The target was a DUF192 domain-containing protein from Pseudomonadaceae.

Target sequence: MSAPIRPVQVWRGDRLLVELQLFRAFSPWQRARGLLGRPSPGALQGHWLQPCNAVHSWFMGYAIDLLFLDASGRVIKRVVALQPWRMAACRHARSVIELAAGEARRLSIEEGDLCLSAP

Starting minibinder: MEFDSFYTKDGRLFVIYNGILLTSDDDDDDDVYDGDIEFYEIVEADSPEEALEIFKEFVKKKLNN

Structure prediction before any mutation:
Amino acid sequence: MSAPIRPVQVWRGDRLLVELQLFRAFSPWQRARGLLGRPSPGALQGHWLQPCNAVHSWFMGYAIDLLFLDASGRVIKRVVALQPWRMAACRHARSVIELAAGEARRLSIEEGDLCLSAP
Amino acid sequence: MEFDSFYTKDGRLFVIYNGILLTSDDDDDDDVYDGDIEFYEIVEADSPEEALEIFKEFVKKKLNN
């Protein structure tokens, strides 16, 4: 079947903001590793770590943007350009989307937006 | 079990397992955090509480050097 890269729509109310192409990371190893050892994502690309509420950039060579999501897929925290050698956590989050640094701002994705993907 | 254990430059401790924050040294807020890591260790323990206690001792030794 298709690879774990899936379209993910970002909505604000009833307005579609953007469609992302996200690698869905469900295994423990994929969640713990995230983007470690991979090149920075391209435009409209990233990883969706599920379940996840904490991310670190230990040993990474580039910054990343983070979207922390609740169980319904709503963005409850945005971290722009998390630099290497840092960590971020949001205890109430249920998943995390990782994007290239600057993408969340460029695409105007904000806290409160809803991220939806087909199962 | 192996736990990712973090001491931050502002003095916080976190224990994370496979992307899930399991315990920290301060559980009383809405728990949105980002910050610089000072020390990181993989801690072998049977529970996140045990990992936190082991890591606290590791950090204490590091700070007293």

All structures and binding changes here came from computational modelling of the interface, and none was measured.

The first trial made the binder substitutions G19Y, L21I, D27N and D31E. G19 had formed backbone hydrogen bonds with target N53 and A54, L21 with N53, and D31 with R91, while D27 had no steady partner. The set was computed to be strongly unfavorable, and no reliable complex emerged. The loop at G19 may have lacked room for a side chain, although that substitution was not isolated.

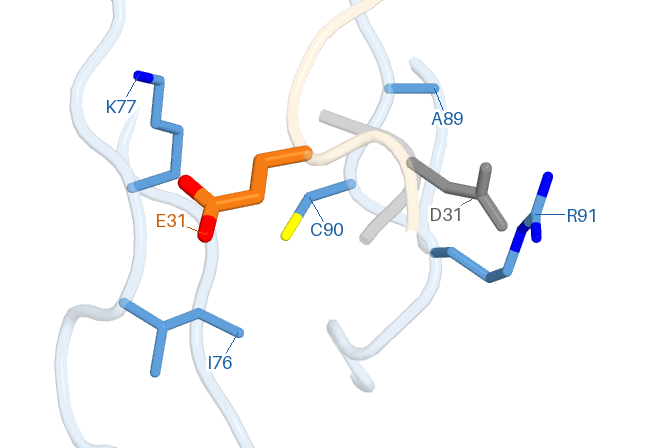
D31E near target K77, C90 and R91, with the old side chain gray, the new one orange and target residues blue. Dashes in these pictures mark polar contacts in a single prediction; the discussion ignores those that don't recur across predictions.

Trial 2 made F6I alone, replacing a first-strand ring that lay against target H56 and M87. This was expected to reduce affinity. The binder could no longer be placed with confidence, suggesting that the ring mattered in this parent.

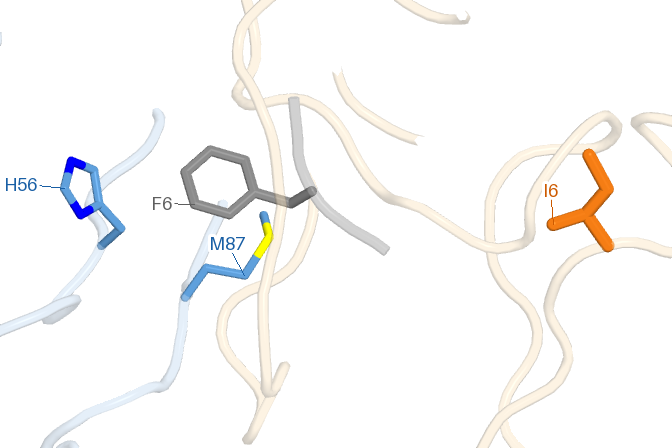
F6I overlaid on the parent's pose, beside target H56 and M87.

In trial 3, G35V added a side chain where the binder's fourth strand paired with the backbone of target M87. Predicted binding was essentially unchanged, and the parent was retained. Valine kept the hydrogen bond and touched M87, while binder D34 gained a backbone hydrogen bond to target R86 but lost contact with A88, perhaps an even trade.

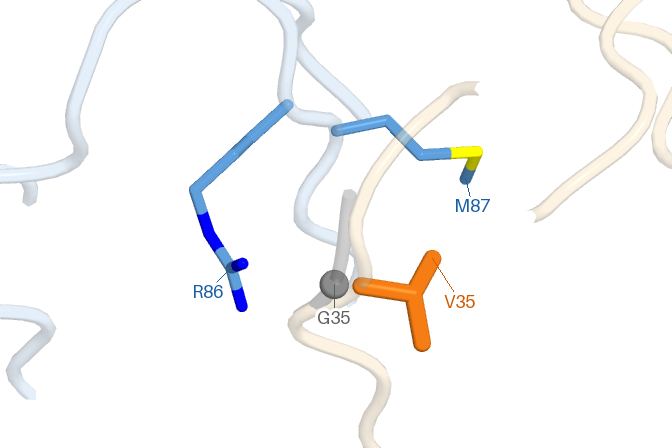
G35V with target R86 and M87.

Trial 4 combined F14L, N18Y, I37S and Y40F. On the target, F14 had touched M87, N18 had touched P28, and Y40 had touched W58; I37 had nestled among W58, W85, R86 and M87, bonding to the W85 backbone. The variant was expected to be a weaker binder. L14 still met M87, Y18 added target R31 and A32, and F40 added F59, but S37 only grazed its neighbors and binder D34 lost its salt bridge to R86. Removing isoleucine from a largely hydrophobic patch probably outweighed the gains.

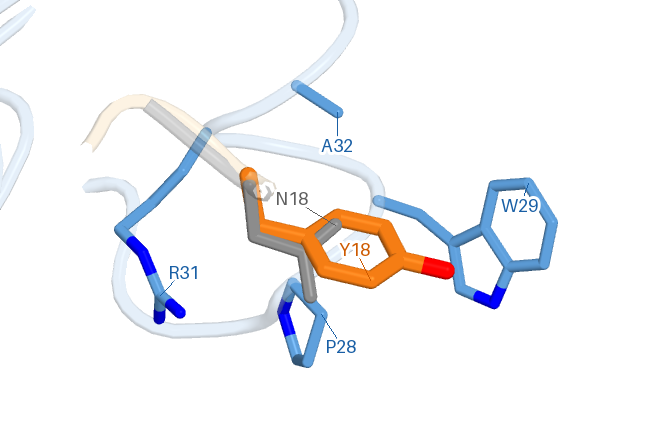
N18Y among target P28, W29, R31 and A32.

F6L, L13Y, S24T and V32D made up trial 5. F6 had rested on target H56 and M87 and V32 on K77, whereas S24 only brushed R91 and L13 had no lasting contact. Together they were predicted to diminish binding sharply. With no dependable pose, the cause remained unclear.

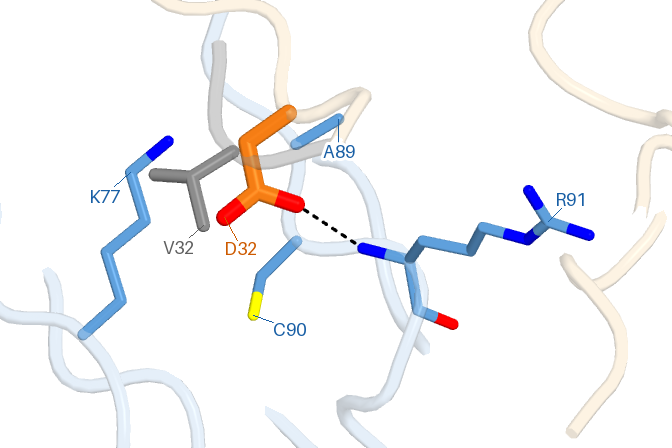
V32D near target K77, A89, C90 and R91.

Trial 6 introduced G19M, I20S, L21H and V32Q. The first three positions had run along target P51 to A54, with I20 against P51 and C52, and V32 had met K77. These substitutions were expected to hurt considerably. The model found no convincing arrangement, possibly because three consecutive contact residues changed at once.

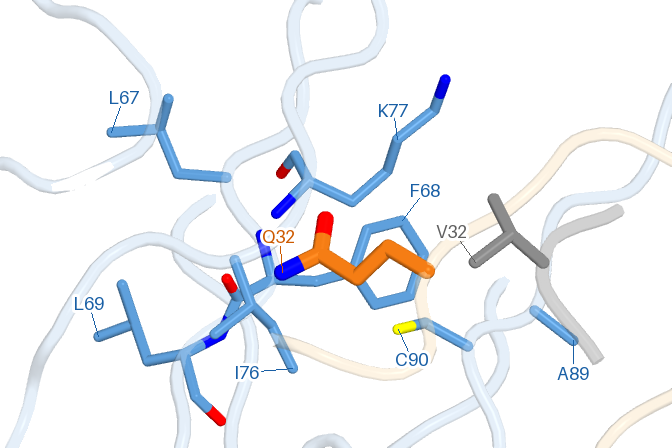
V32Q superimposed on the parent's pose, near target I76, K77 and C90.

Next, trial 7 tried I16V, L21W, D27P and D30Y. I16 had contacted target A54 and the L21 backbone had bonded to N53, while the two aspartates made little or no contact. A large drop in affinity was predicted, and the binding geometry was uncertain. Tryptophan may have been too bulky at position 21, though the other substitutions could also have contributed.

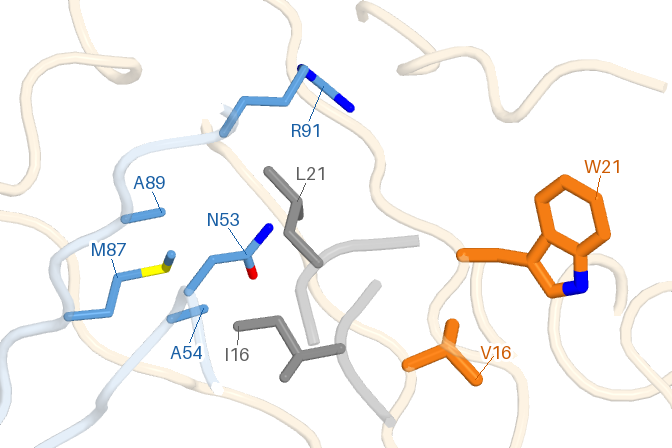
L21W and I16V overlaid on the parent's pose, with target N53, A54 and R91.

Trial 8 brought F6H, F14Y, D27E and D30L. Both phenylalanines had leaned on target M87, F6 also on H56, and the aspartates were peripheral. The result was computed to be highly unfavorable. No trustworthy complex was obtained, but more polar rings plausibly suited the greasy methionine less well.

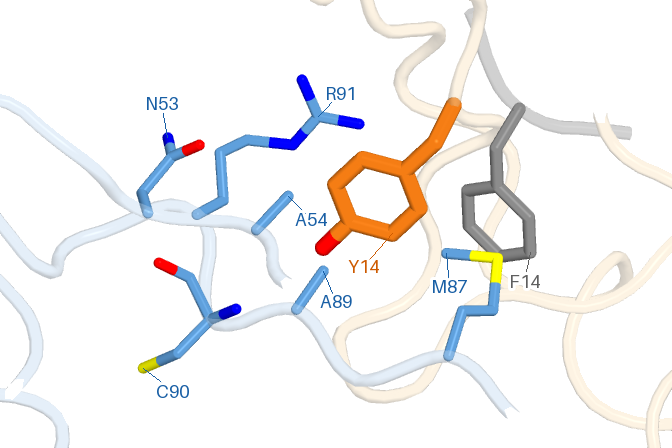
F14Y placed in the parent's pose, near target A54, M87 and A89.

In trial 9, F6Y simply added a hydroxyl to the ring lying on target H56 and M87. It was expected to hurt binding. Tyrosine kept both contacts and even hydrogen-bonded to H56, so the contacts did not explain the loss. The new bond may not have repaid the cost of stripping water from the hydroxyl.

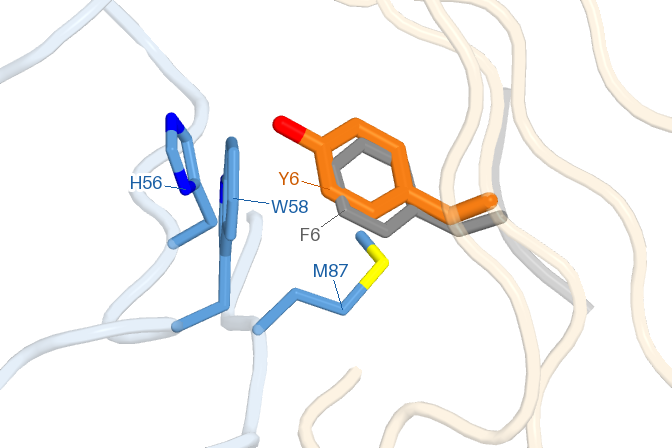
F6Y beside target H56 and M87.

Trial 10 combined G19A, L21V, D31S and I37V. All four original residues had made backbone hydrogen bonds, collectively reaching target N53, A54, R91 and W85. A much weaker binder was predicted, with no well-defined pose. Side chains can disturb backbone pairing, and even alanine may have distorted a loop that relied on glycine.

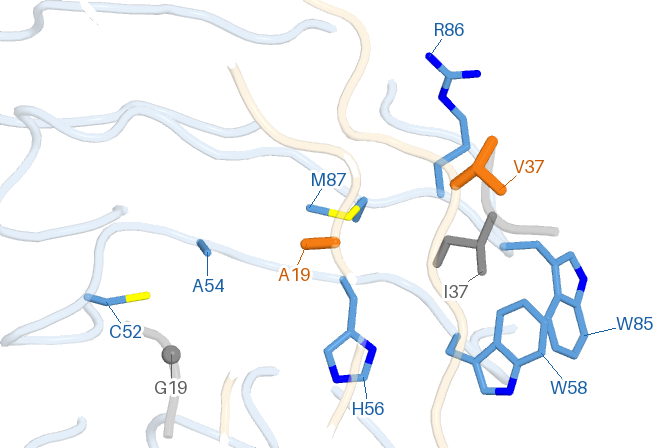
I37V and G19A overlaid on the parent's pose, with target C52, A54, W58 and W85.

Trial 11 made D34E, lengthening a fourth-strand residue that formed a salt bridge with target R86 and touched A88. This was expected to enhance affinity, and the variant became the parent. Glutamate preserved both interactions and reached target L82, while binder Y40 picked up target F59. The extra methylene probably allowed more packing without sacrificing the charge pair.

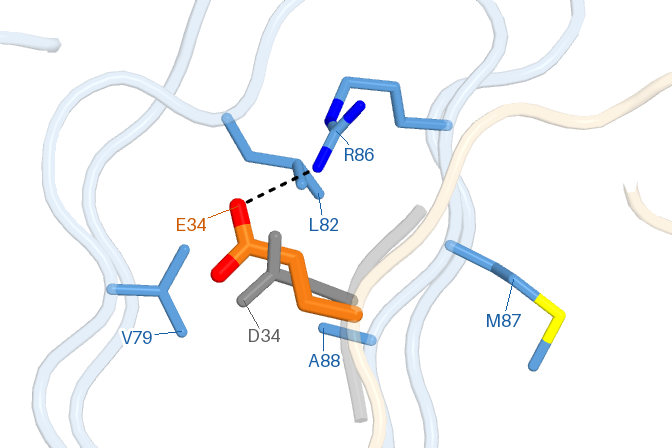
D34E among target V79, L82, R86 and A88.

Trial 12 tested F14W, N18D, S24L and Y33F. F14 and Y33 had both touched target M87, N18 had contacted P28 and R31, and S24 had skimmed R91. The combination was computed to be unfavorable. D18 formed a salt bridge with R31 and W14 added target A89, but F33 left M87 for R91 and binder E34 lost L82. The lost packing may have cost more than the new contacts returned.

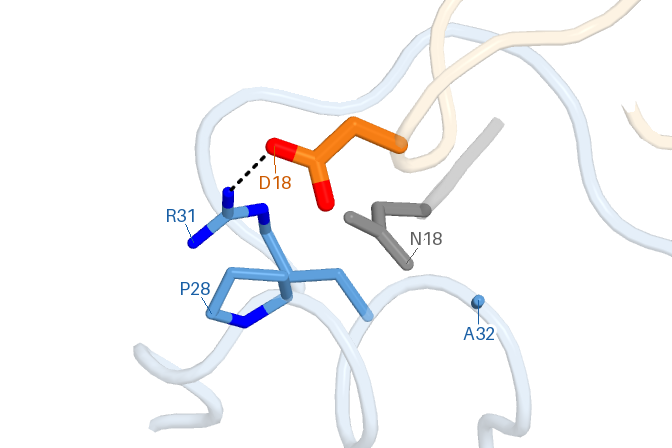
N18D with target P28, R31 and A32.

Trial 13 joined F6I, Y17K, V32D and Y40F. In the parent, F6 touched target H56 and M87, V32 touched K77 and C90, and Y40 touched W58 and F59; Y17 had no stable contact. The set was predicted to boost binding greatly, and all four were carried forward. I6 and D32 kept their predecessors' partners, K17 stayed free, F40 additionally reached H56, and binder D4 hydrogen-bonded to that histidine. Since F6I alone had been unfavorable, context evidently mattered. Perhaps I6 and F40 fitted around H56 together, but no single substitution could be credited.

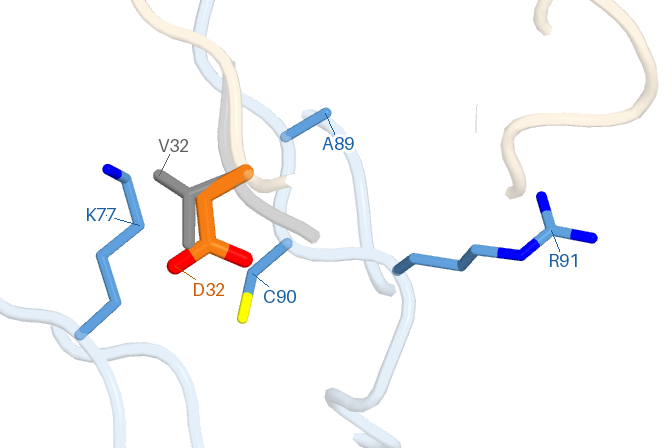
V32D beside target K77, A89, C90 and R91.

G19I, L21I, D29N and G35A followed in trial 14. Through backbone hydrogen bonds, G19 had engaged target N53 and A54, L21 had held N53, D29 had held R91, and G35 had paired with M87. Affinity was expected to fall steeply. The complex could not be modelled reliably, as with each earlier replacement of G19, again making that position a suspect.

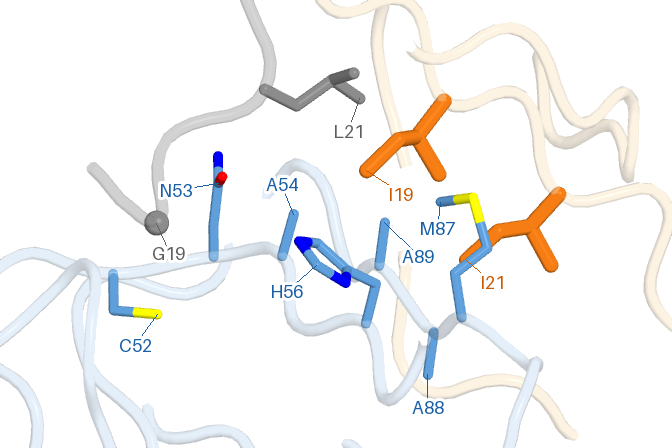
G19I and L21I superimposed on the parent's pose, near target C52, N53 and A54.

Trial 15 made only L21F, at a third-strand position with a backbone hydrogen bond to target N53. It was predicted to diminish binding. The bond survived and the ring gained contact with target R91, leaving no obvious explanation, though leucine may simply have fitted with less strain.

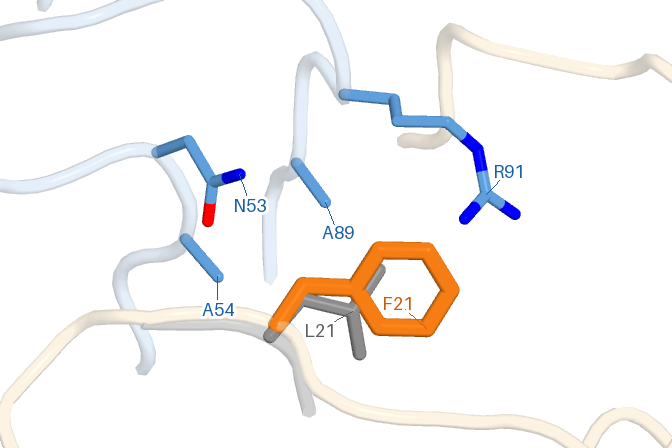
L21F with target N53, A54, A89 and R91.

Trial 16 introduced T23L, S24P, D25E and V43I, at positions that had no persistent target contact in the parent. The substitutions were expected to help, and this variant became the parent. P24 made a backbone hydrogen bond to target R91, E25 brushed that arginine and binder D26 settled against it, while L23 and I43 stayed off the interface. Proline may have stiffened the acidic loop in a useful shape, although it was not tested alone.

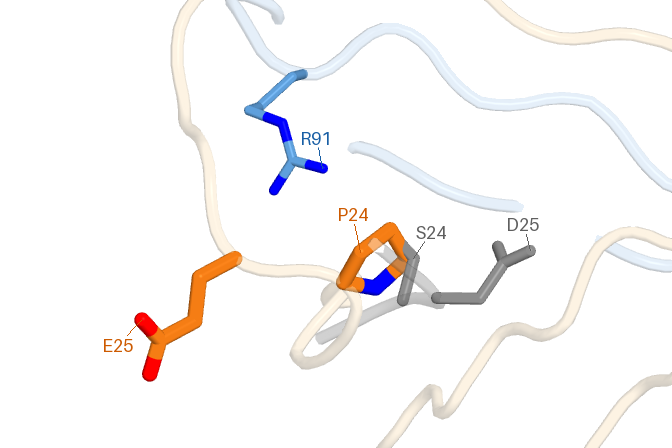
S24P and D25E beside target R91.

Trial 17 made I16L, G19W, D32W and I37L. I16 had touched target A54, G19 had paired with N53 and A54, D32 had formed a salt bridge with K77, and I37 had occupied the patch around W58 and W85. The variant was computed to be markedly unfavorable and had no credible pose. Crowding at position 19 and removal of the charge at 32 were both plausible causes.

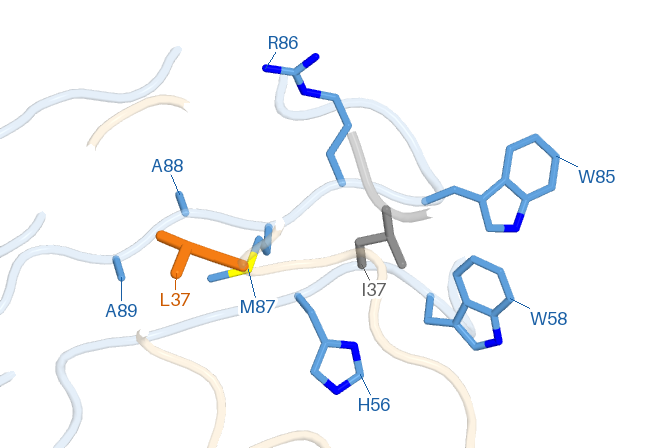
I37L overlaid on the parent's pose, among target W58, W85, R86 and M87.

The best design was therefore that of trial 16, carrying F6I, Y17K, T23L, S24P, D25E, V32D, D34E, Y40F and V43I. Its interface was modelled with confidence, and it was expected to be a much stronger binder than the starting design.

Final sequence: MEFDSIYTKDGRLFVIKNGILLLPEDDDDDDDYEGDIEFFEIIEADSPEEALEIFKEFVKKKLNN

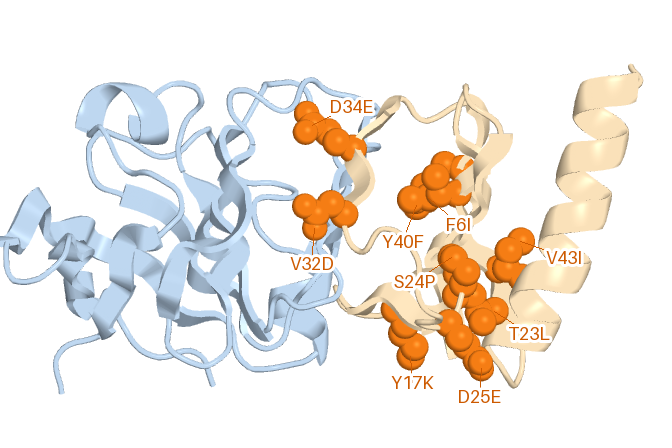
The final complex, with the target pale blue, the binder pale orange and side chains that differ from the start as orange spheres.

Overall, the predictions favored a binder that paired its backbone with the target in two places: binder D31, Y33, G35 and I37 along target R91, A89, M87 and W85, and binder G19 and L21 at target N53 and A54. They favored hydrophobic side chains alongside that pairing, with binder I6, F14 and Y33 around target M87, I37 against W58 and W85, F40 across H56, W58 and F59, and I16 and I20 on the stretch from P51 to A54. Acidic residues suited the target's basic side chains, with binder D26 facing R91, D32 facing K77, and E34 and D36 facing R86, while D4 hydrogen-bonded to H56.

The predictions argued against polar rings at binder position 6, aromatic residues at 21, and replacing G19 or I37, although those two were only ever changed alongside other positions. Extra contacts did not by themselves improve predicted binding, and a substitution that was unfavorable alone could still belong to a favorable combination.